# Editing a minibinder for ribosomal RNA large subunit methyltransferase H

Target sequence: MEITIVAVGKIKERYLKEGIAEYLKRLSPYARLAVIEVDDENAPENLSPAEAEKVVKKEGERILAKITPSSFVIALDLKGKNLSSEEFAHFISEKNLYGQSKLTFIIGGSLGLSREVLERADFKLSFGRMTYPHQLMRLILLEQIYRAFKIIRGEPYHK

Starting binder: QYHFSFDDGSYDLHHMYEFIKRLYEDLKRRVDDDDDDDDDDKEQFKQFEKFFFDFEREYYRAMQ

Here is the predicted structure of the unmutated complex.
């Protein structure tokens, strides 16, 4: 199974870089993982709605350019479907079983995802209504994918 | 509202909390050590600590 994570922005925090590297290492026996960073746009807090839309659209164009047309696309979105760890594991297992062996997860920048990215997504996933720092979302996603593979394989970790 | 399923408790929320709490404890230990004088690491810890206390408060509220 191939899993690509397309995320907006660079990770600057040392603990996040180290955590991401650790989970990529843990995941290597289960799947071929890649993380693709696309550039963020500089977005001051006092953006007009029109300025915000331009930022999100530009980031969206960069995201879309990195998506393999044949991949199944999962967008992380606060309004997306809420899955338990067991449901997420089942979701991943079913995609692999039914020929969708290329998954692309999308993590937006601080202003979220463009309409075009959301329309390209085959599924919208939510980790709930909590606001996480968007750079932390990369680490959270990797840990949840690792947990999903441990559940799929019946290996100790989830309990 | 949290998005994780609950059966007799916050099973998935509990695992998320444990993951984030261990990350906080590890980061706190690194900052408390004199091995690293980097001011950026201290500022990053303060930002994460603020997030963690807010997250922990919401976790305990959900467990009631």
């Amino acid at each position: 199974m191939e899993i690509t994570i397309v995320a907006v922005g660079k990770i600057k925090e040392r603990y996040l870089k180290e955590g991401i590297a650790e989970y990529l290492k843990r995941l290597s026996p289960y799947a071929r993982l890649a993380v693709i960073e696309v550039d963020d746009e500089n977005a001051p807090e006092n953006l007009s709605p029109a300025e915000a839309e331009k930022v999100v659209k530009k980031e969206g164009e960069r995201i879309l350019a990195k998506i393999t047309p044949s991949s199944f696309v999962i967008a992380l979105d606060l309004k997306g479907k809420n899955l338990s760890s067991e449901e997420f594991a089942h979701f991943i297992s079913e995609k692999n079983l039914y020929g969708q062996s290329k998954l692309t997860f999308i993590i937006g920048g601080s202003l979220g995802l463009s309409r075009e990215v959301l329309e390209r997504a085959d599924f919208k996933l939510s980790f709930g209504r909590m606001t996480y720092p968007h750079q932390l979302m990369r680490l959270i996603l990797l840990e949840q994918i690792y947990r999903a593979f441990k559940i799929i394989r019946g290996e100790p970790y989830h309990k | 509202q949290y998005h994780f399923s609950f059966d007799d408790g916050s099973y998935d929320l509990h695992h998320m909390y444990e993951f984030i709490k261990r990350l906080y404890e590890d980061l706190k230990r690194r900052v408390d050590d004199d091995d690293d004088d980097d001011d950026d690491d201290k500022e990053q810890f303060k930002q994460f600590e603020k997030f963690f206390f807010d997250f922990e408060r919401e976790y305990y509220r959900a467990m009631q």

All structures and binding changes here are computational predictions, not measurements.

## Trial 1: Y11R

Q: Binder Y11 rests against target H158. Does Y11R give the target a stronger predicted partner than the starting binder?

A: Yes, a stronger one, which becomes the parent sequence for further edits. R11 forms a salt bridge with target E86 and touches K159. The charge pairing probably outweighs binder H15's lost hydrogen bond to target H158.

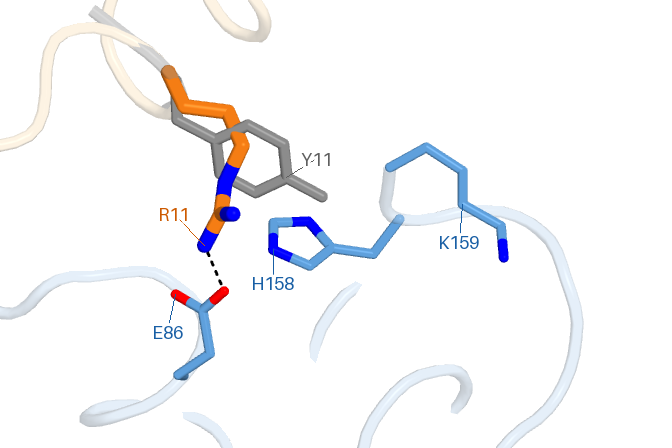
Y11R beside target E86, H158 and K159, with the old side chain gray, the new one orange and target residues blue. These views use one predicted model apiece and draw its polar contacts as dashes; the text counts only contacts that most of the models share.

## Trial 2: Y2H + M16Q + R30Q

Q: Binder Y2 grazes target T131, M16 touches target I140, and R30 pairs with target E18 near R14. Is predicted binding worse or better with these edits?

A: Much worse, with no reliable placement, so they are dropped. Losing greasy packing and a salt bridge together may be responsible.

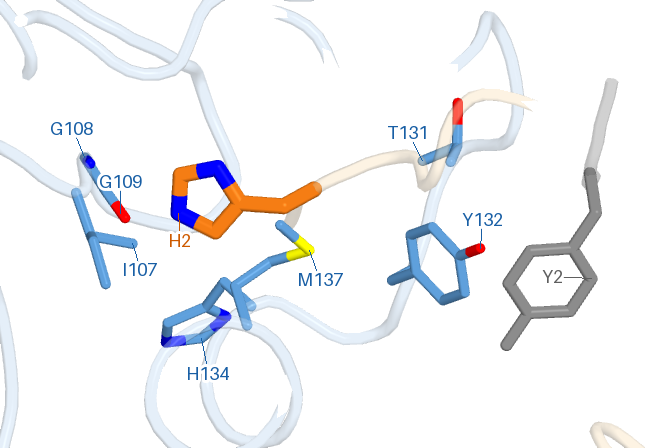
Y2H, overlaid on the parent's pose, near target T131, Y132 and M137.

## Trial 3: R11V + F51Q

Q: Binder R11 contacts target E86 and K159, while F51 covers target Y132, P133 and L136. What affinity change is expected?

A: A large decrease, and both edits are discarded. The binding position becomes uncertain, plausibly because valine cannot pair with an acid and glutamine poorly replaces an aromatic ring.

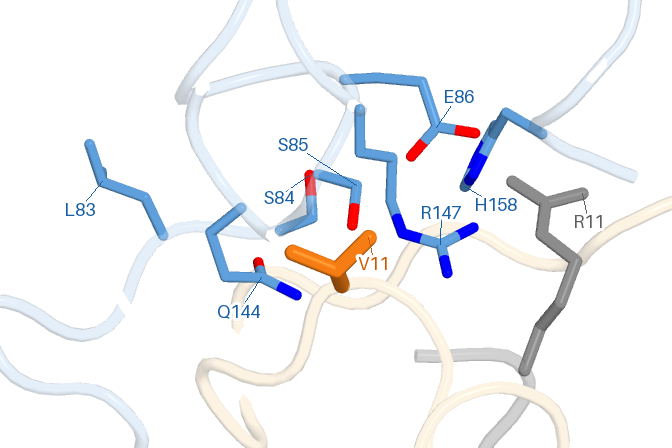
R11V, overlaid on the parent's pose, near target S85, E86 and H158.

## Trial 4: F19I + L23F + L27V

Q: Binder F19 contacts target Y23, L139, I140 and E143. Binder L23 and L27 touch target Y15, with L23 also reaching L139. How should this variant rank against the parent sequence in predicted binding?

A: Far below it, so it is set aside. No dependable pose emerges. All three replacements are hydrophobic, suggesting that shape matters too.

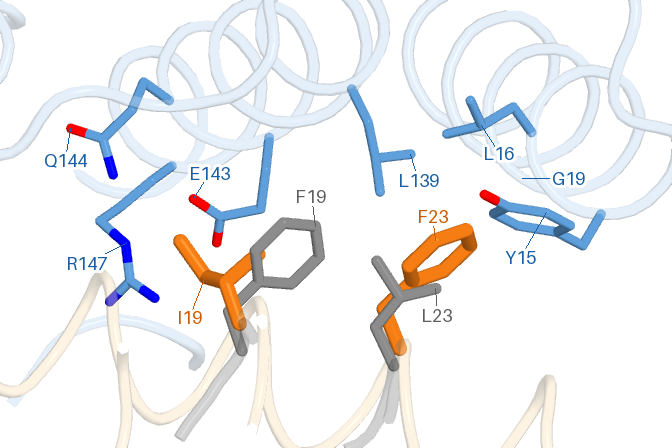
F19I and L23F near target Y15, L139 and E143.

## Trial 5: D7E

Q: Binder D7, in the first helix, has no lasting target contact. Is predicted binding preserved, improved or reduced following D7E?

A: Preserved, and the parent sequence stays. The longer acid also finds no steady partner, which likely explains the tie.

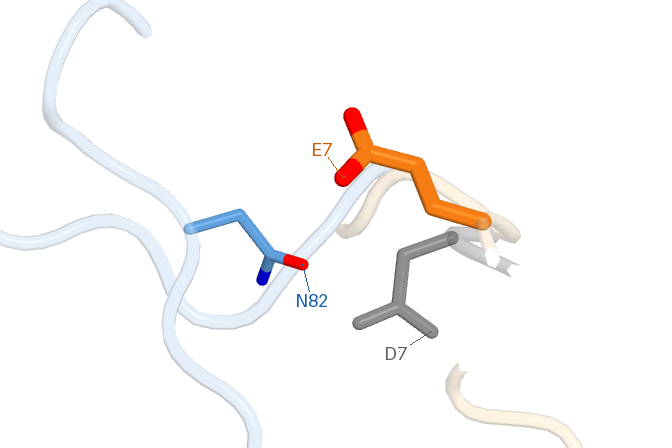
D7E near target N82.

## Trial 6: D12N + Q44K

Q: Binder D12 touches target S84 and hydrogen-bonds to S85, including its backbone. Binder Q44 touches target E13. Do these edits make a stronger predicted partner?

A: No, a weaker one, and neither is kept. N12 bonds to the target's L83 backbone instead, while K44 touches E13 without a salt bridge. Losing the S85 bonds may be the cost.

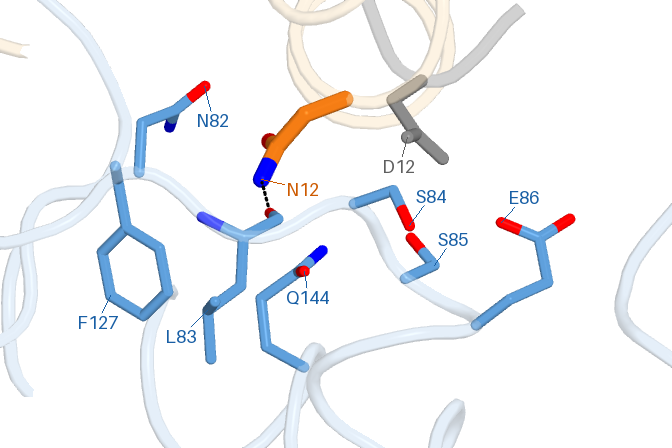
D12N near target L83, S84 and S85.

## Trial 7: F4M + F19N

Q: Binder F4 touches target M130, and F19 sits against target Y23, L139, I140 and E143. Is modelled binding worse or better with this pair?

A: Far worse, and the pair is dropped. The binder cannot be placed reliably. Small, polar asparagine probably suits F19's largely greasy site poorly, though F4M may contribute.

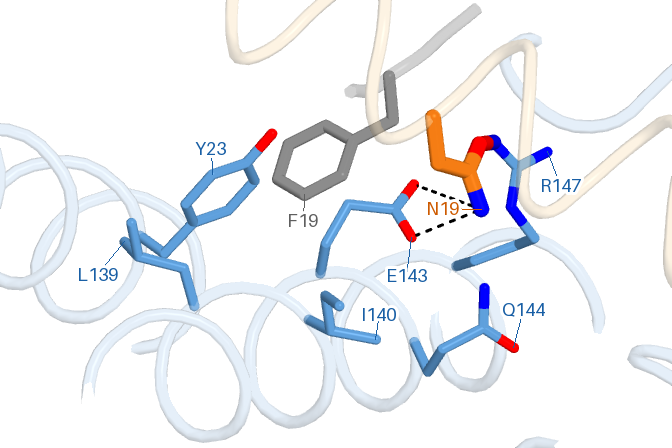
F19N near target Y23, L139 and I140.

## Trial 8: F4L + D37V

Q: Binder loop residue F4 touches target M130, while loop residue D37 has no steady partner. What affinity change is expected?

A: An increase, and both edits join the parent sequence. L4 meets target F127, V37 stays unengaged, and binder D36 gains a salt bridge to target R14. Either loop may settle more favorably.

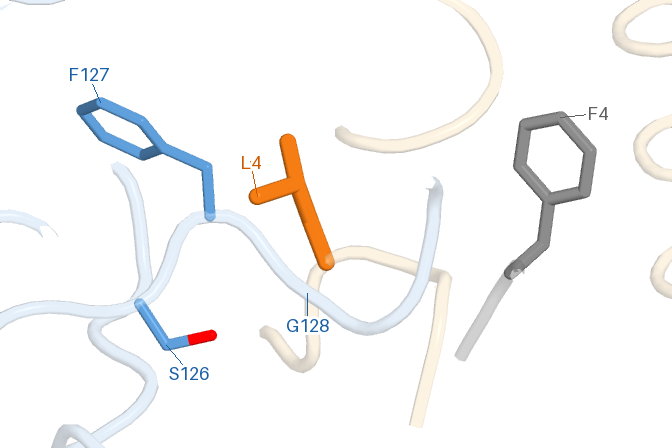
F4L near target S126, F127 and G128, with the old binder overlaid on the new pose.

## Trial 9: L23R + L27K + D41F

Q: Binder L23 and L27 lie against target Y15, and D41 pairs with target R14. Where should this variant rank in predicted binding?

A: Far below the parent sequence, which stands. No trustworthy pose results. Charges replace greasy contacts and a ring replaces an acid, so both sites are probably mismatched.

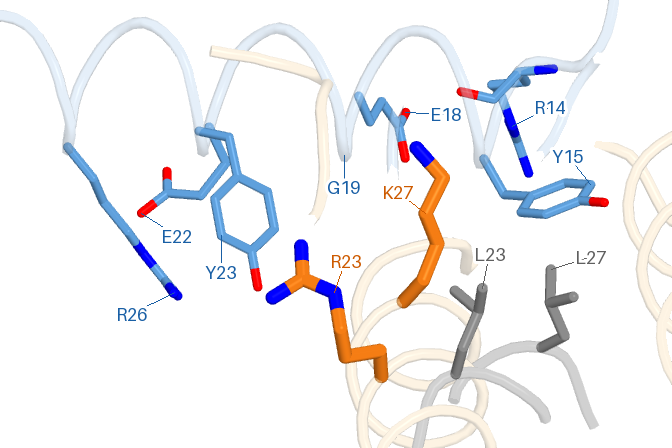
L23R and L27K, overlaid on the parent's pose, near target R14, Y15 and E18.

## Trial 10: F19R + F55K

Q: Binder F19 contacts target Y23, L139, I140 and E143, while F55 covers target M130 and Y132. Is predicted binding preserved, improved or reduced?

A: Sharply reduced, with no settled pose, so both edits go. Burying charges against these mostly nonpolar surfaces is probably costly, even with target E143 nearby.

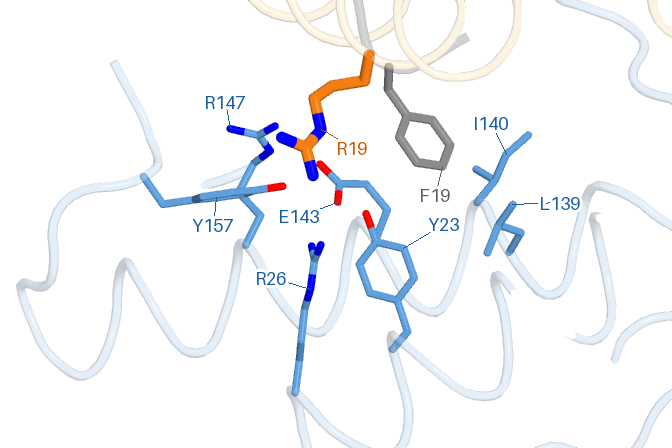
F19R, overlaid on the parent's pose, near target Y23, L139 and E143.

## Trial 11: L23V

Q: Binder L23 leans on target Y15. Does L23V give the target a stronger predicted partner?

A: No, a far weaker one, so leucine stays. V23 only brushes target Y15 and L139, the binder shifts, and its D36 loses the salt bridge to target R14. Shorter, beta-branched valine apparently lacks the necessary reach.

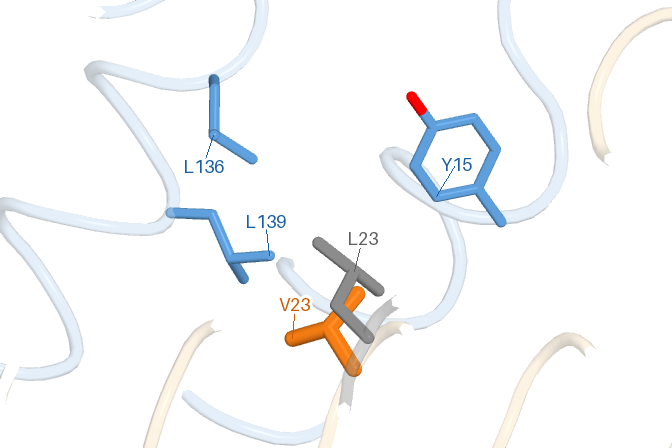
L23V near target Y15, L136 and L139.

## Trial 12: F6K

Q: Binder F6 touches target L83 and S84. Is predicted binding worse or better with F6K?

A: Better, and K6 enters the parent sequence. It has no steady contact, but binder I20 and L23 now reach target I140 and L139, respectively. Removing the ring may let the first helix seat more closely.

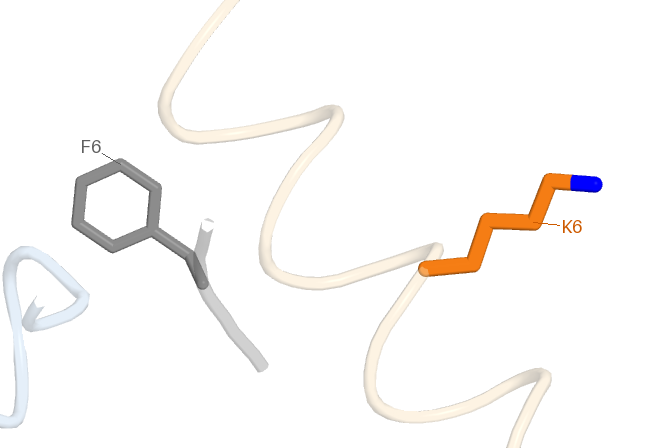
F6K, with the old binder overlaid on the new pose and no target residue close enough to draw.

## Trial 13: R30V + F51K

Q: Binder R30 pairs with target E18 near R14, and F51 covers target Y132, P133 and L136. What affinity change is expected?

A: A large decrease, so neither edit is retained. V30 loses contact, K51 keeps only target P133, and the binder shifts, breaking its salt bridges to target R14. Both original side chains may help hold the pose.

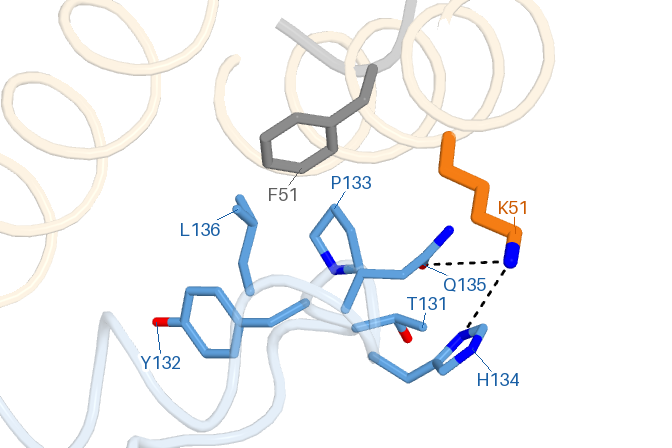
F51K near target Y132, P133 and L136.

## Trial 14: D12E + Q44H

Q: Binder D12 touches target S84 and hydrogen-bonds to S85, close to the like-charged E86. Binder Q44 touches target E13. How should this variant rank in predicted binding?

A: Above the parent sequence, which it replaces. E12 and H44 keep the same partners, so the contacts do not explain the gain.

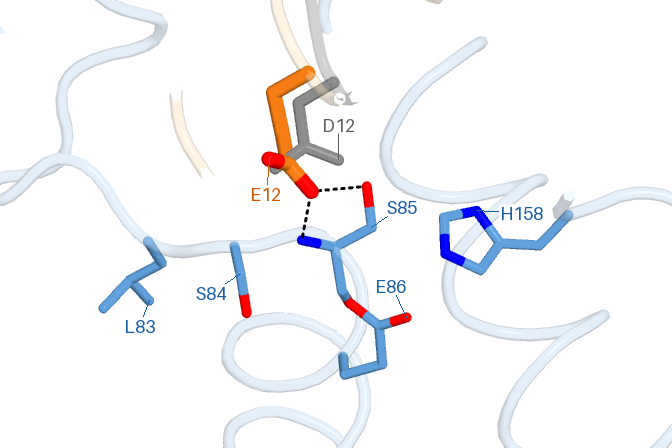
D12E near target S84, S85 and E86.

## Trial 15: H3N + E12W + R30Y

Q: Binder H3 has no steady partner, E12 hydrogen-bonds to target S85, and R30 pairs with target E18. Is predicted binding preserved, improved or reduced?

A: Greatly reduced, and all three edits are dropped. The placement becomes unreliable, perhaps because bulky aromatics cannot reproduce those polar interactions.

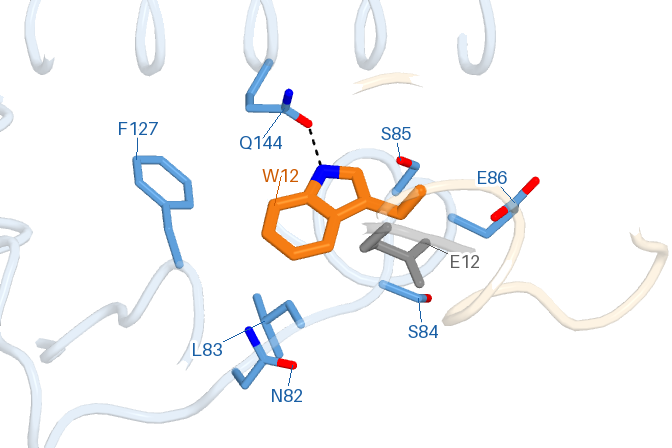
E12W near target S84, S85 and E86.

## Trial 16: D36N + D41I

Q: Binder D36 and D41 both form salt bridges with target R14. Does this variant make a stronger predicted partner?

A: No, a much weaker one, and the acids stay. Neither replacement holds a target contact, and binder L23 leaves target Y15. Pairing with R14 probably secures this end of the interface.

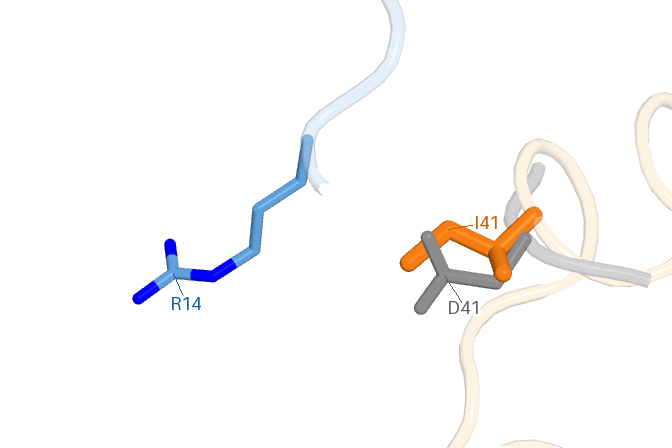
D41I near target R14.

## Trial 17: G9E + D35E + F51W

Q: Binder G9 and D35 have no steady partners, while F51 covers target Y132, P133 and L136. Is predicted binding worse or better with these edits?

A: Better, and all three enter the parent sequence. E9 forms a salt bridge with target R129, W51 keeps F51's partners, and E35 remains unengaged. The new charge pair or larger ring could help, but neither is tested alone.

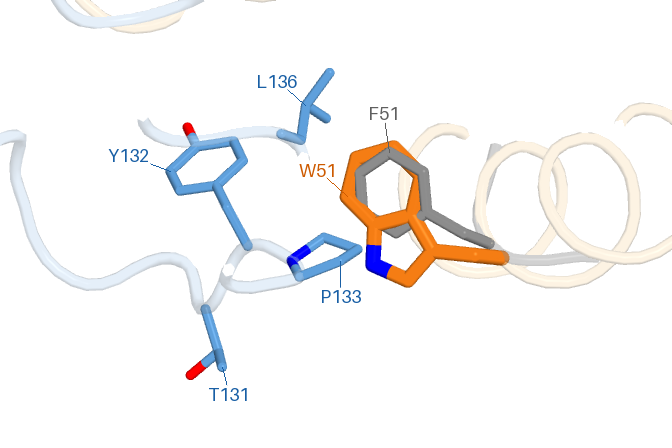
F51W near target Y132, P133 and L136.

## Trial 18: M16I + L27V

Q: Binder M16 contacts target F127, Y132 and I140, while L27 touches target Y15. What affinity change is expected?

A: None to speak of, so the parent sequence stays. I16 keeps only target Y132, and V27 still reaches target Y15. Binder I20 picks up target I140, possibly compensating.

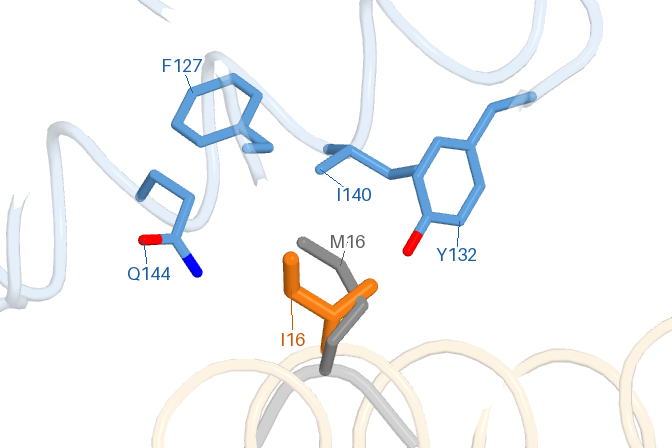
M16I near target F127, Y132 and I140.

## What the target wants from a binder

The best design comes from trial 17 and is predicted to bind far better than the start. It carries F4L + F6K + G9E + Y11R + D12E + D35E + D37V + Q44H + F51W.

Final binder: QYHLSKDDESRELHHMYEFIKRLYEDLKRRVDDDEDVDDDDKEHFKQFEKWFFDFEREYYRAMQ

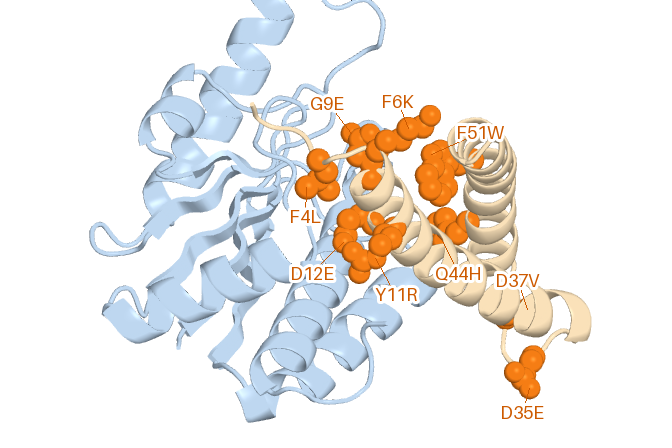
The final complex, with the target pale blue, the binder pale orange and side chains that differ from the start as orange spheres.

The predictions favor a hydrophobic center. Binder F19 covers target Y23, L139 and I140, L23 reaches target Y15, and aromatics at binder 51 and 55 flank target Y132. Binder positions 16 and 27 tolerate other hydrophobic side chains, at least as a pair.

Around this center, they favor matched polar groups: binder R11 for target E86, R30 for target E18, acids at 36 and 41 for target R14, and possibly E9 for target R129. An acid at binder 12 appears to suit target S85, and lysine beats phenylalanine at binder 6.

They disfavor shortening binder L23 to valine, removing both acids facing target R14, and putting polar or charged side chains in the center. Most of this evidence comes from combined edits, so individual contributions remain uncertain.